# Nanobody edits at an interface with the thioesterase YbgC

The target is YbgC, a bacterial acyl-CoA thioester hydrolase. The site lies mostly on its β-strands, with some adjoining loops, and mixes nonpolar side chains and threonines with acidic and basic residues.

Target sequence: MTVLGTATIRVRYAETDQMGVVYHGNYFAWFEVGRVELLRQAGWSYKTLEGDGLSLPVIEATCQYRHPARYDDELEIRTVGRMASAVRVEFTYELVRMADARVLATARTLHVPITREGRPCRLPGPLREIFA

Starting nanobody (VHH) sequence: QLQLVESGGGLVQAGGSLRLSCTASGRTFGMGWFRQGPGKEREFVASINWINGRPYYADSVKGRFTISRDNAKNTLYLQMNSLKSEDTAVYYCAKWPPPTPERLDSPGDDLRVWGKGTRVTVSS

Predicted starting complex, target first:
Amino acid sequence: MTVLGTATIRVRYAETDQMGVVYHGNYFAWFEVGRVELLRQAGWSYKTLEGDGLSLPVIEATCQYRHPARYDDELEIRTVGRMASAVRVEFTYELVRMADARVLATARTLHVPITREGRPCRLPGPLREIFA
Amino acid sequence: QLQLVESGGGLVQAGGSLRLSCTASGRTFGMGWFRQGPGKEREFVASINWINGRPYYADSVKGRFTISRDNAKNTLYLQMNSLKSEDTAVYYCAKWPPPTPERLDSPGDDLRVWGKGTRVTVSS
Repeated sequence: MTVLGTATIRVRYAETDQMGVVYHGNYFAWFEVGRVELLRQAGWSYKTLEGDGLSLPVIEATCQYRHPARYDDELEIRTVGRMASAVRVEFTYELVRMADARVLATARTLHVPITREGRPCRLPGPLREIFA
Repeated sequence: QLQLVESGGGLVQAGGSLRLSCTASGRTFGMGWFRQGPGKEREFVASINWINGRPYYADSVKGRFTISRDNAKNTLYLQMNSLKSEDTAVYYCAKWPPPTPERLDSPGDDLRVWGKGTRVTVSS
């Protein structure tokens, strides 16, 4: 049964451009919040993974920007993860503004776990089962 | 059958109350109510995060409407008090299923599951 990650953020002034609209690159920092929170809710943190000699770099990222986020919007990040292959982990995201329940963006990131030497490896078995 | 079954609409005098319900199936991040009044676009009314139970309300209904849930029955409720003529609308239940890779390119409305709607008419 899939772990459902939920996290909330509030858009800061520093995240907006001169037109009061959030710069498109800043969305990925929010997706990272969602991904980190999903892993924590599954019983894992990035600190734990790195303590075990693993890192989880992004190898692909896409986002559909459907409606702009603006200063002081309250947003909910809804995240799920799946094994995309024997090695690759895919996270998918839905970003919703809570004041009107509008979907502002949908996104995905694709990851390959690597060792400290930079070699591809597998996620720990228990985590792979959570994302099966 | 669709995943959502709504009930509770009707005719009521201004100042009165109604309670809407919506029974769902399947997994969800949340559920909520939207409404569409005469000559208006569909607008958000209230939602509840199914994971942590946190409710959210549009400004126009705060203090008058209460959203709640019964997890055992997988049922969403909207208690509407102090009804005004501008609350007249078709009220739609919606839920947010988990975002799967195969649905990420879908239009925003297709990222939700919608009920058929229930009419609420507030007379003066």

All structures and effects described here come from computation rather than experiment. Numbering is sequential along each chain and follows no antibody scheme.

## The front of CDR3 and a CDR2 salt bridge

Trial 1 combines R54N in the binder's CDR2 loop with P101A and L104S in CDR3, and ranks far lower than the starting design. Originally, binder R54 forms a salt bridge with target E74, and P101 rests against target R82, E90 and T92. Binder L104 lies on target T92, T106 and R108, with backbone hydrogen bonds to target R66 and T106. The variant cannot be placed reliably. Losing a charge and nonpolar surface may explain the drop, but no single edit can be blamed.

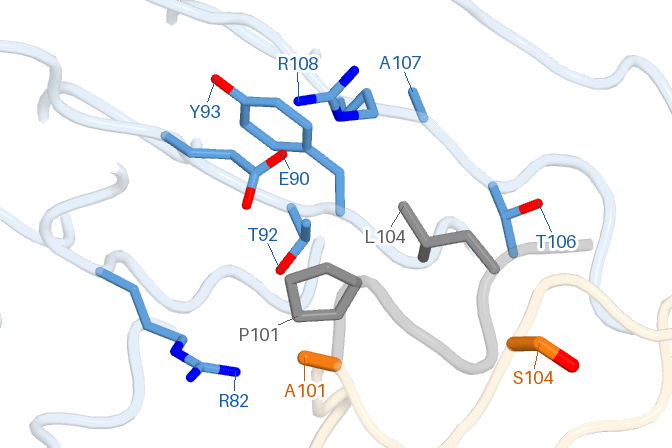
L104S and P101A overlaid on the earlier pose, with old side chains gray, new ones orange and target residues, including R82, T92, T106 and R108, blue. Here and below, any dashes link polar atoms that lie close in one sampled model; the text follows the consensus of the predictions, so the two can differ.

Trial 2 makes P101R in the starting design, and computed binding goes down sharply. The arginine pairs with target E90 and touches target R108, but brings its positive charge close to both R82 and R108 of the target. Elsewhere, binder D109 gains a salt bridge to target R66, and binder R112 loses its hydrogen bond to the target's A101 backbone. Repulsion, or the loss of proline's rigidity, probably outweighs the new pairings.

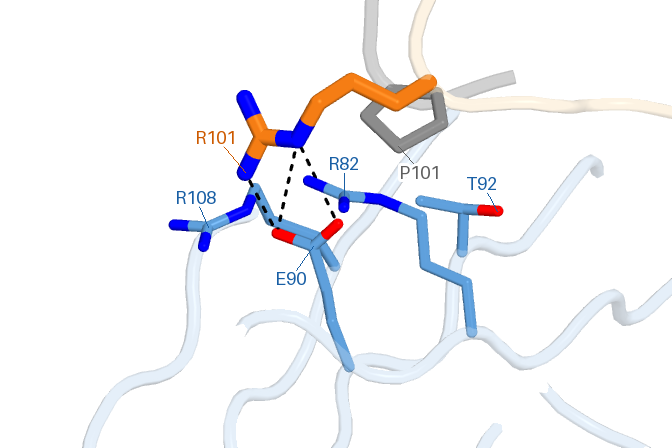
P101R with target R82, E90, T92 and R108.

Trial 3 introduces T100S, and the variant is expected to be a stronger binder. The threonine has no consistent contact, and the serine only grazes target T92. Binder P99 trades its backbone hydrogen bond to target T92 for packing, L104 shifts from target T92 to A107, D105 settles against target Q64, and W96 leaves target A101. Removing threonine's methyl branch may let the loop sit more comfortably. This variant becomes the best design so far.

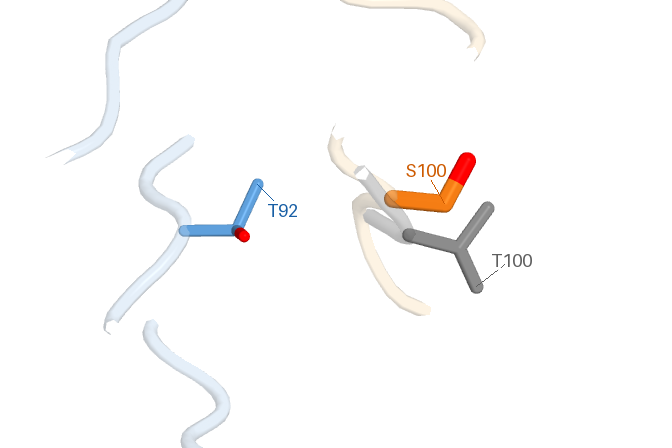
T100S beside target T92.

## CDR3 across the target strands

With P99G, trial 4 ranks far below the T100S design. The proline lies against target V80, T92, Y93 and E94, whereas the glycine variant has no dependable binding geometry. Glycine removes both the ring's contact surface and its restraint on the backbone, and either could matter.

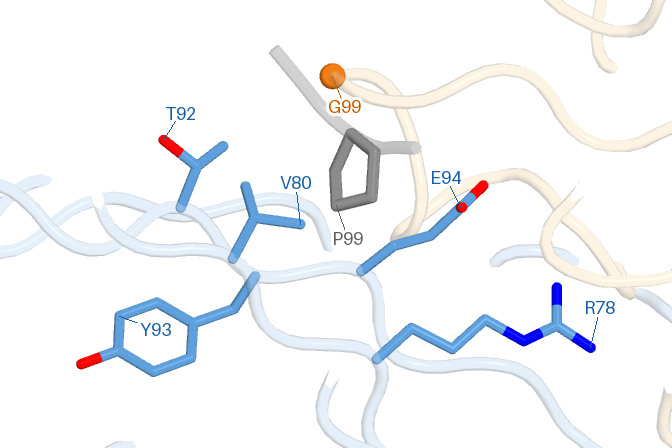
P99G overlaid on the earlier pose, with target R78, V80, T92, Y93 and E94.

Trial 5 makes L111M, late in CDR3, and is expected to give a much weaker binder. Leucine contacts the nonpolar target V103, while methionine lies against the charged target E94. Gains elsewhere, including binder W96 on target A101 and P99 on target R78, do not compensate. The branched leucine appears to suit the valine better than a long, flexible side chain does.

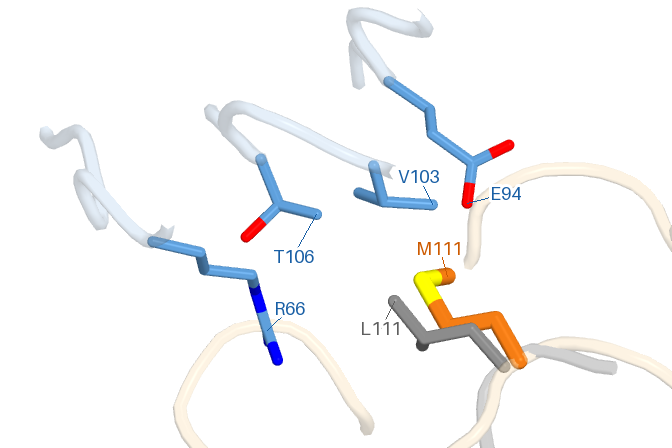
L111M with target R66, E94, V103 and T106.

In trial 6, P101G sends computed binding far down. The proline meets target R82, E90 and T92, and without it no convincing complex is predicted. Since both arginine and glycine fare poorly here, proline's compact shape and rigidity probably matter beyond the avoidance of positive charge.

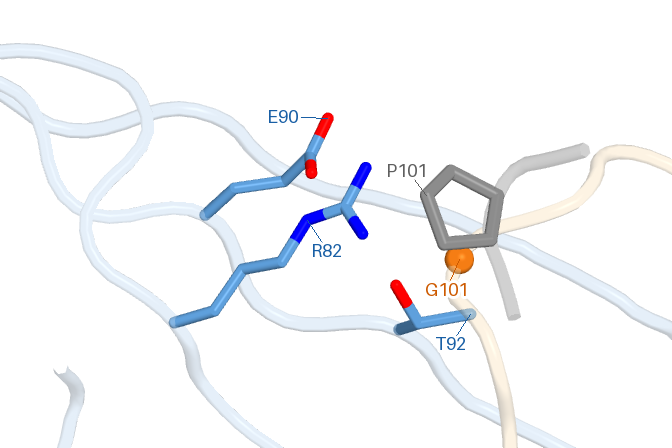
P101G overlaid on the earlier pose, with target R82, E90 and T92.

## The target's R66 loop and the strands facing CDR1 and CDR2

Trial 7 pairs G30A in CDR1 with G108D in CDR3, and ranks higher than the T100S design. Binder G108 only brushes target R66, but aspartate forms a salt bridge with it and a hydrogen bond to target H67. Binder A30 adds a marginal contact with target R78. Other contacts rearrange: binder F29 moves from target V80 to T6, W96 regains target A101, and R27 loses its hydrogen bond to target T2. An acid facing a basic loop is the likelier explanation, though neither edit is tested alone. Both are carried forward.

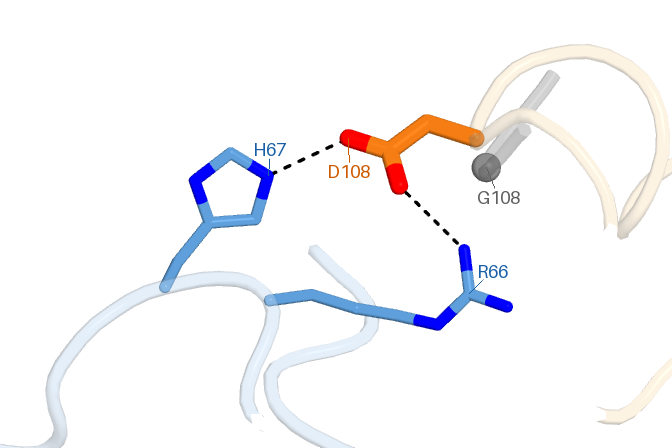
G108D with target R66 and H67.

Trial 8, D105G, leaves computed binding about the same. The aspartate's packing against target Q64 gives way to a faint contact with target R66, suggesting that this CDR3 side chain contributes little. The best design so far stays in place.

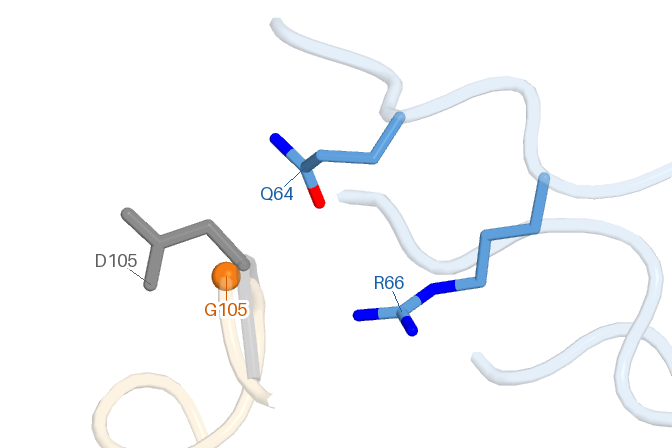
D105G with target Q64 and R66.

Trial 9 combines N49Y and N52H in CDR2 with W96F in CDR3, and the result is expected to be a far weaker binder. Beforehand, binder N49 hydrogen-bonds to target T6 and E76, N52 grazes target T6, and W96 rests on target A101. The variant's placement is too uncertain to assign contacts. A bulky tyrosine may not fit where asparagine makes its polar contacts, but the other edits could also be responsible.

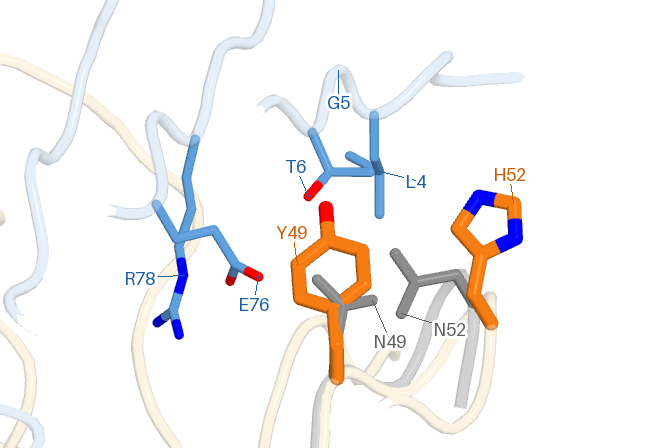
N49Y and N52H overlaid on the earlier pose, with target L4, G5, T6, E76 and R78.

With S106L in CDR3, trial 10 ranks about level with the best design so far and is not kept. Both residues hydrogen-bond to target R66 through the backbone, which may explain why the side chain matters little. Nearby, binder L104 gains contact with target T92 as P101 loses it.

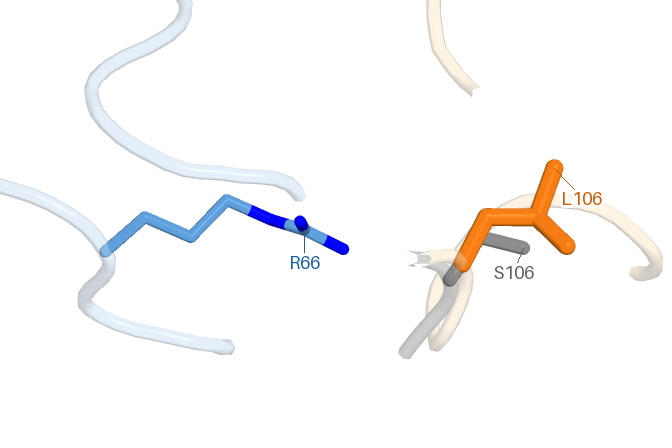
S106L beside target R66.

Trial 11 applies D105G, S106A and R112Q, and computed binding goes up. Binder G105 gives up packing on target Q64 for light contact with Q64 and R66, while A106 keeps the backbone hydrogen bond to target R66. Binder position 112 exchanges a marginal contact with target A101 for one with V103. The clearest gain is indirect, a salt bridge from the unedited binder R103 to target E94, so the edits may help the loop reposition. D105G alone is neutral in trial 8, which points to the other edits or the combination. All three enter the best design so far.

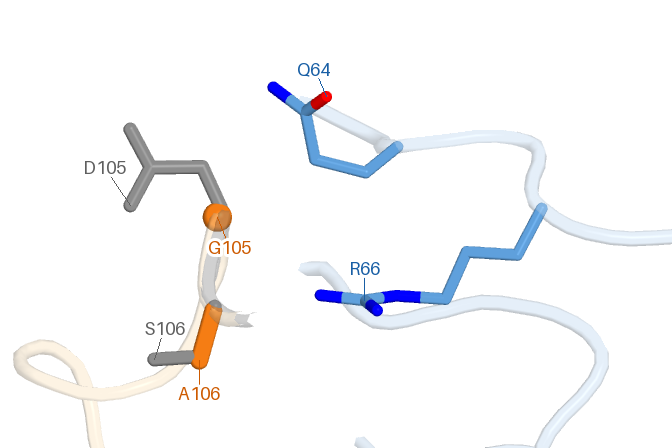
D105G and S106A with target Q64 and R66.

## The middle of CDR3 and the flanking contacts

Trial 12 makes G105A and ranks about the same as the trial 11 design. Alanine, like glycine, only skims target Q64 and R66, so the added methyl seems to find no useful partner. Glycine stays.

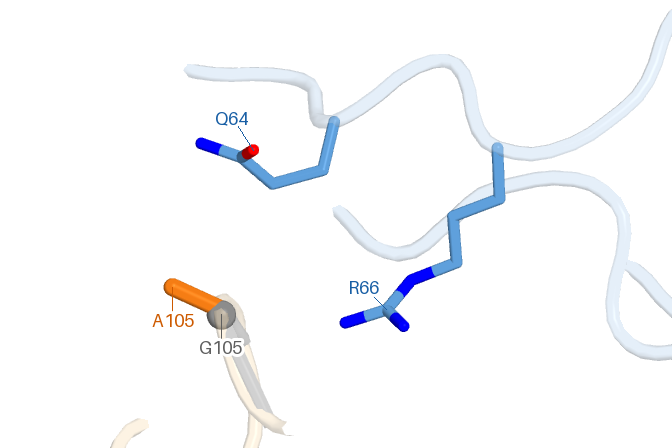
G105A with target Q64 and R66.

After P107Q in trial 13, computed binding is essentially unchanged, and the edit is not retained. Both residues make only slight contact with target R66. Binder E102 loses its salt bridge to target R82 at no evident cost. Unlike binder P99 and P101, this proline appears replaceable.

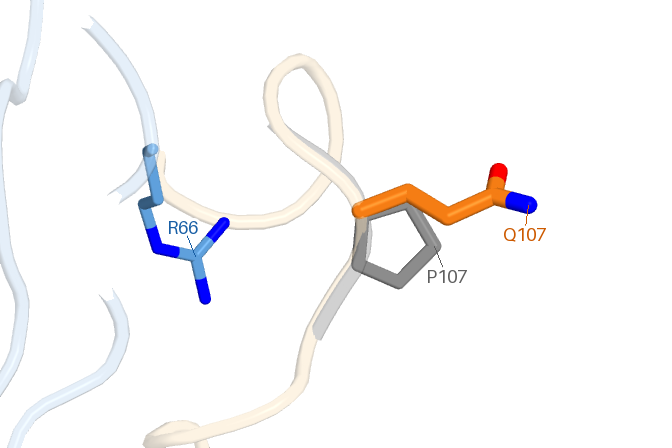
P107Q beside target R66.

Trial 14, S100G, is expected to bind about as well as the best design so far. Serine grazes target T92, and glycine grazes target R82 and E94 as well. Binder P101 loses contact with target E90 and T92, and the bridge from binder E102 to target R82 disappears again. The contacts do not explain why these losses are tolerated. Serine remains.

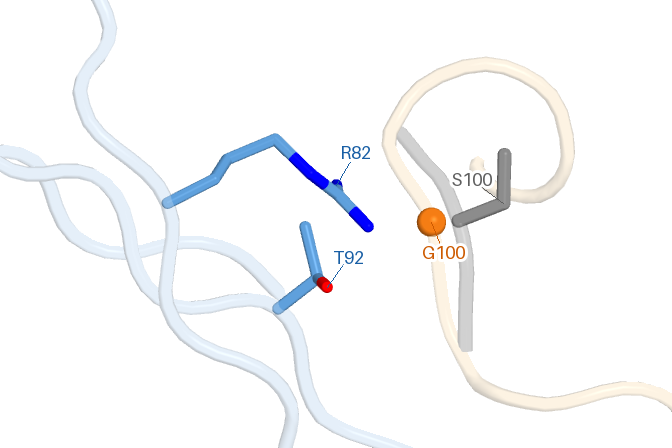
S100G with target R82 and T92.

Trial 15 combines A30G, R54N and D108G, and ranks far lower. Binder N54 loses the salt bridge to target E74, and G108 loses both the salt bridge to target R66 and the hydrogen bond to target H67. Binder position 30 still brushes target R78, and R27 regains contacts with target T2 and L4. Removing the charge pairs is a plausible cause, consistent with trials 1 and 7, although the individual effects cannot be separated.

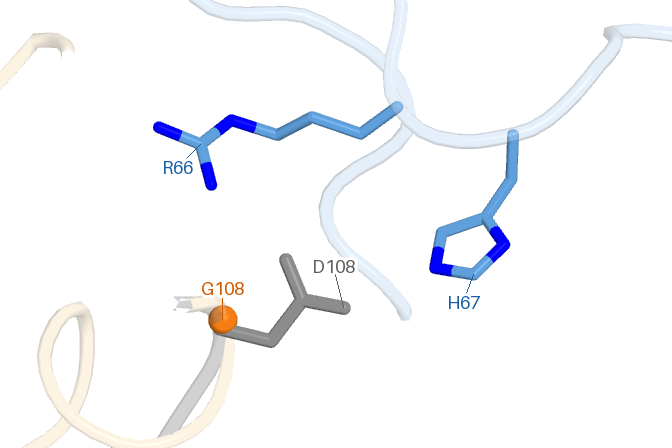
D108G with target R66 and H67.

## The whole interface

The best design overall comes from trial 11 and carries G30A, T100S, D105G, S106A, G108D and R112Q. It ranks far higher than the start, and its interface is predicted with confidence.

Final sequence: QLQLVESGGGLVQAGGSLRLSCTASGRTFAMGWFRQGPGKEREFVASINWINGRPYYADSVKGRFTISRDNAKNTLYLQMNSLKSEDTAVYYCAKWPPPSPERLGAPDDDLQVWGKGTRVTVSS

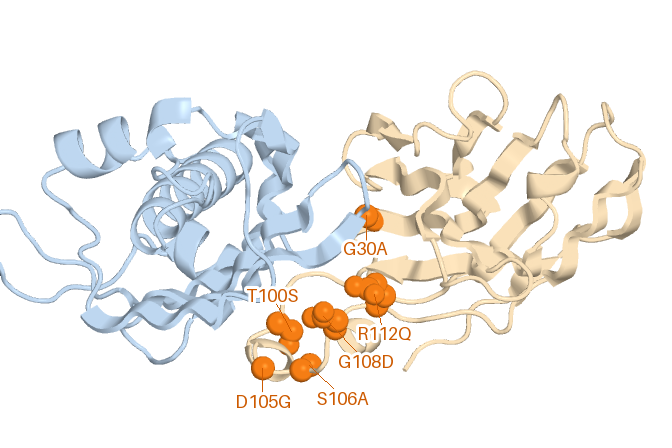
The final complex, with the target pale blue, the binder pale orange and side chains that differ from the start as orange spheres.

The predictions favor a binder that lays compact, nonpolar CDR3 side chains across the target's strands. The clearest evidence is for proline at 99 against target V80 and T92 to E94, proline at 101 against target R82, E90 and T92, and leucine at 111 against target V103. Between the prolines, serine is preferred to threonine, and glycine does about as well as serine.

Combined edits suggest, less directly, that the binder benefits from an acid at 108 facing target R66 and H67, and arginine at 54 facing target E74. They also support keeping binder R103 within reach of target E94, N49 at target T6 and E76, W96 on target A101, and L104 along target T106 to R108. Binder positions 105 to 107 tolerate the substitutions tried, with 106 bonding through its backbone. The predictions argue against glycine at binder positions 99 or 101, arginine at 101 beside the target's own arginines, methionine at 111, and stripping away the flanking charge pairs.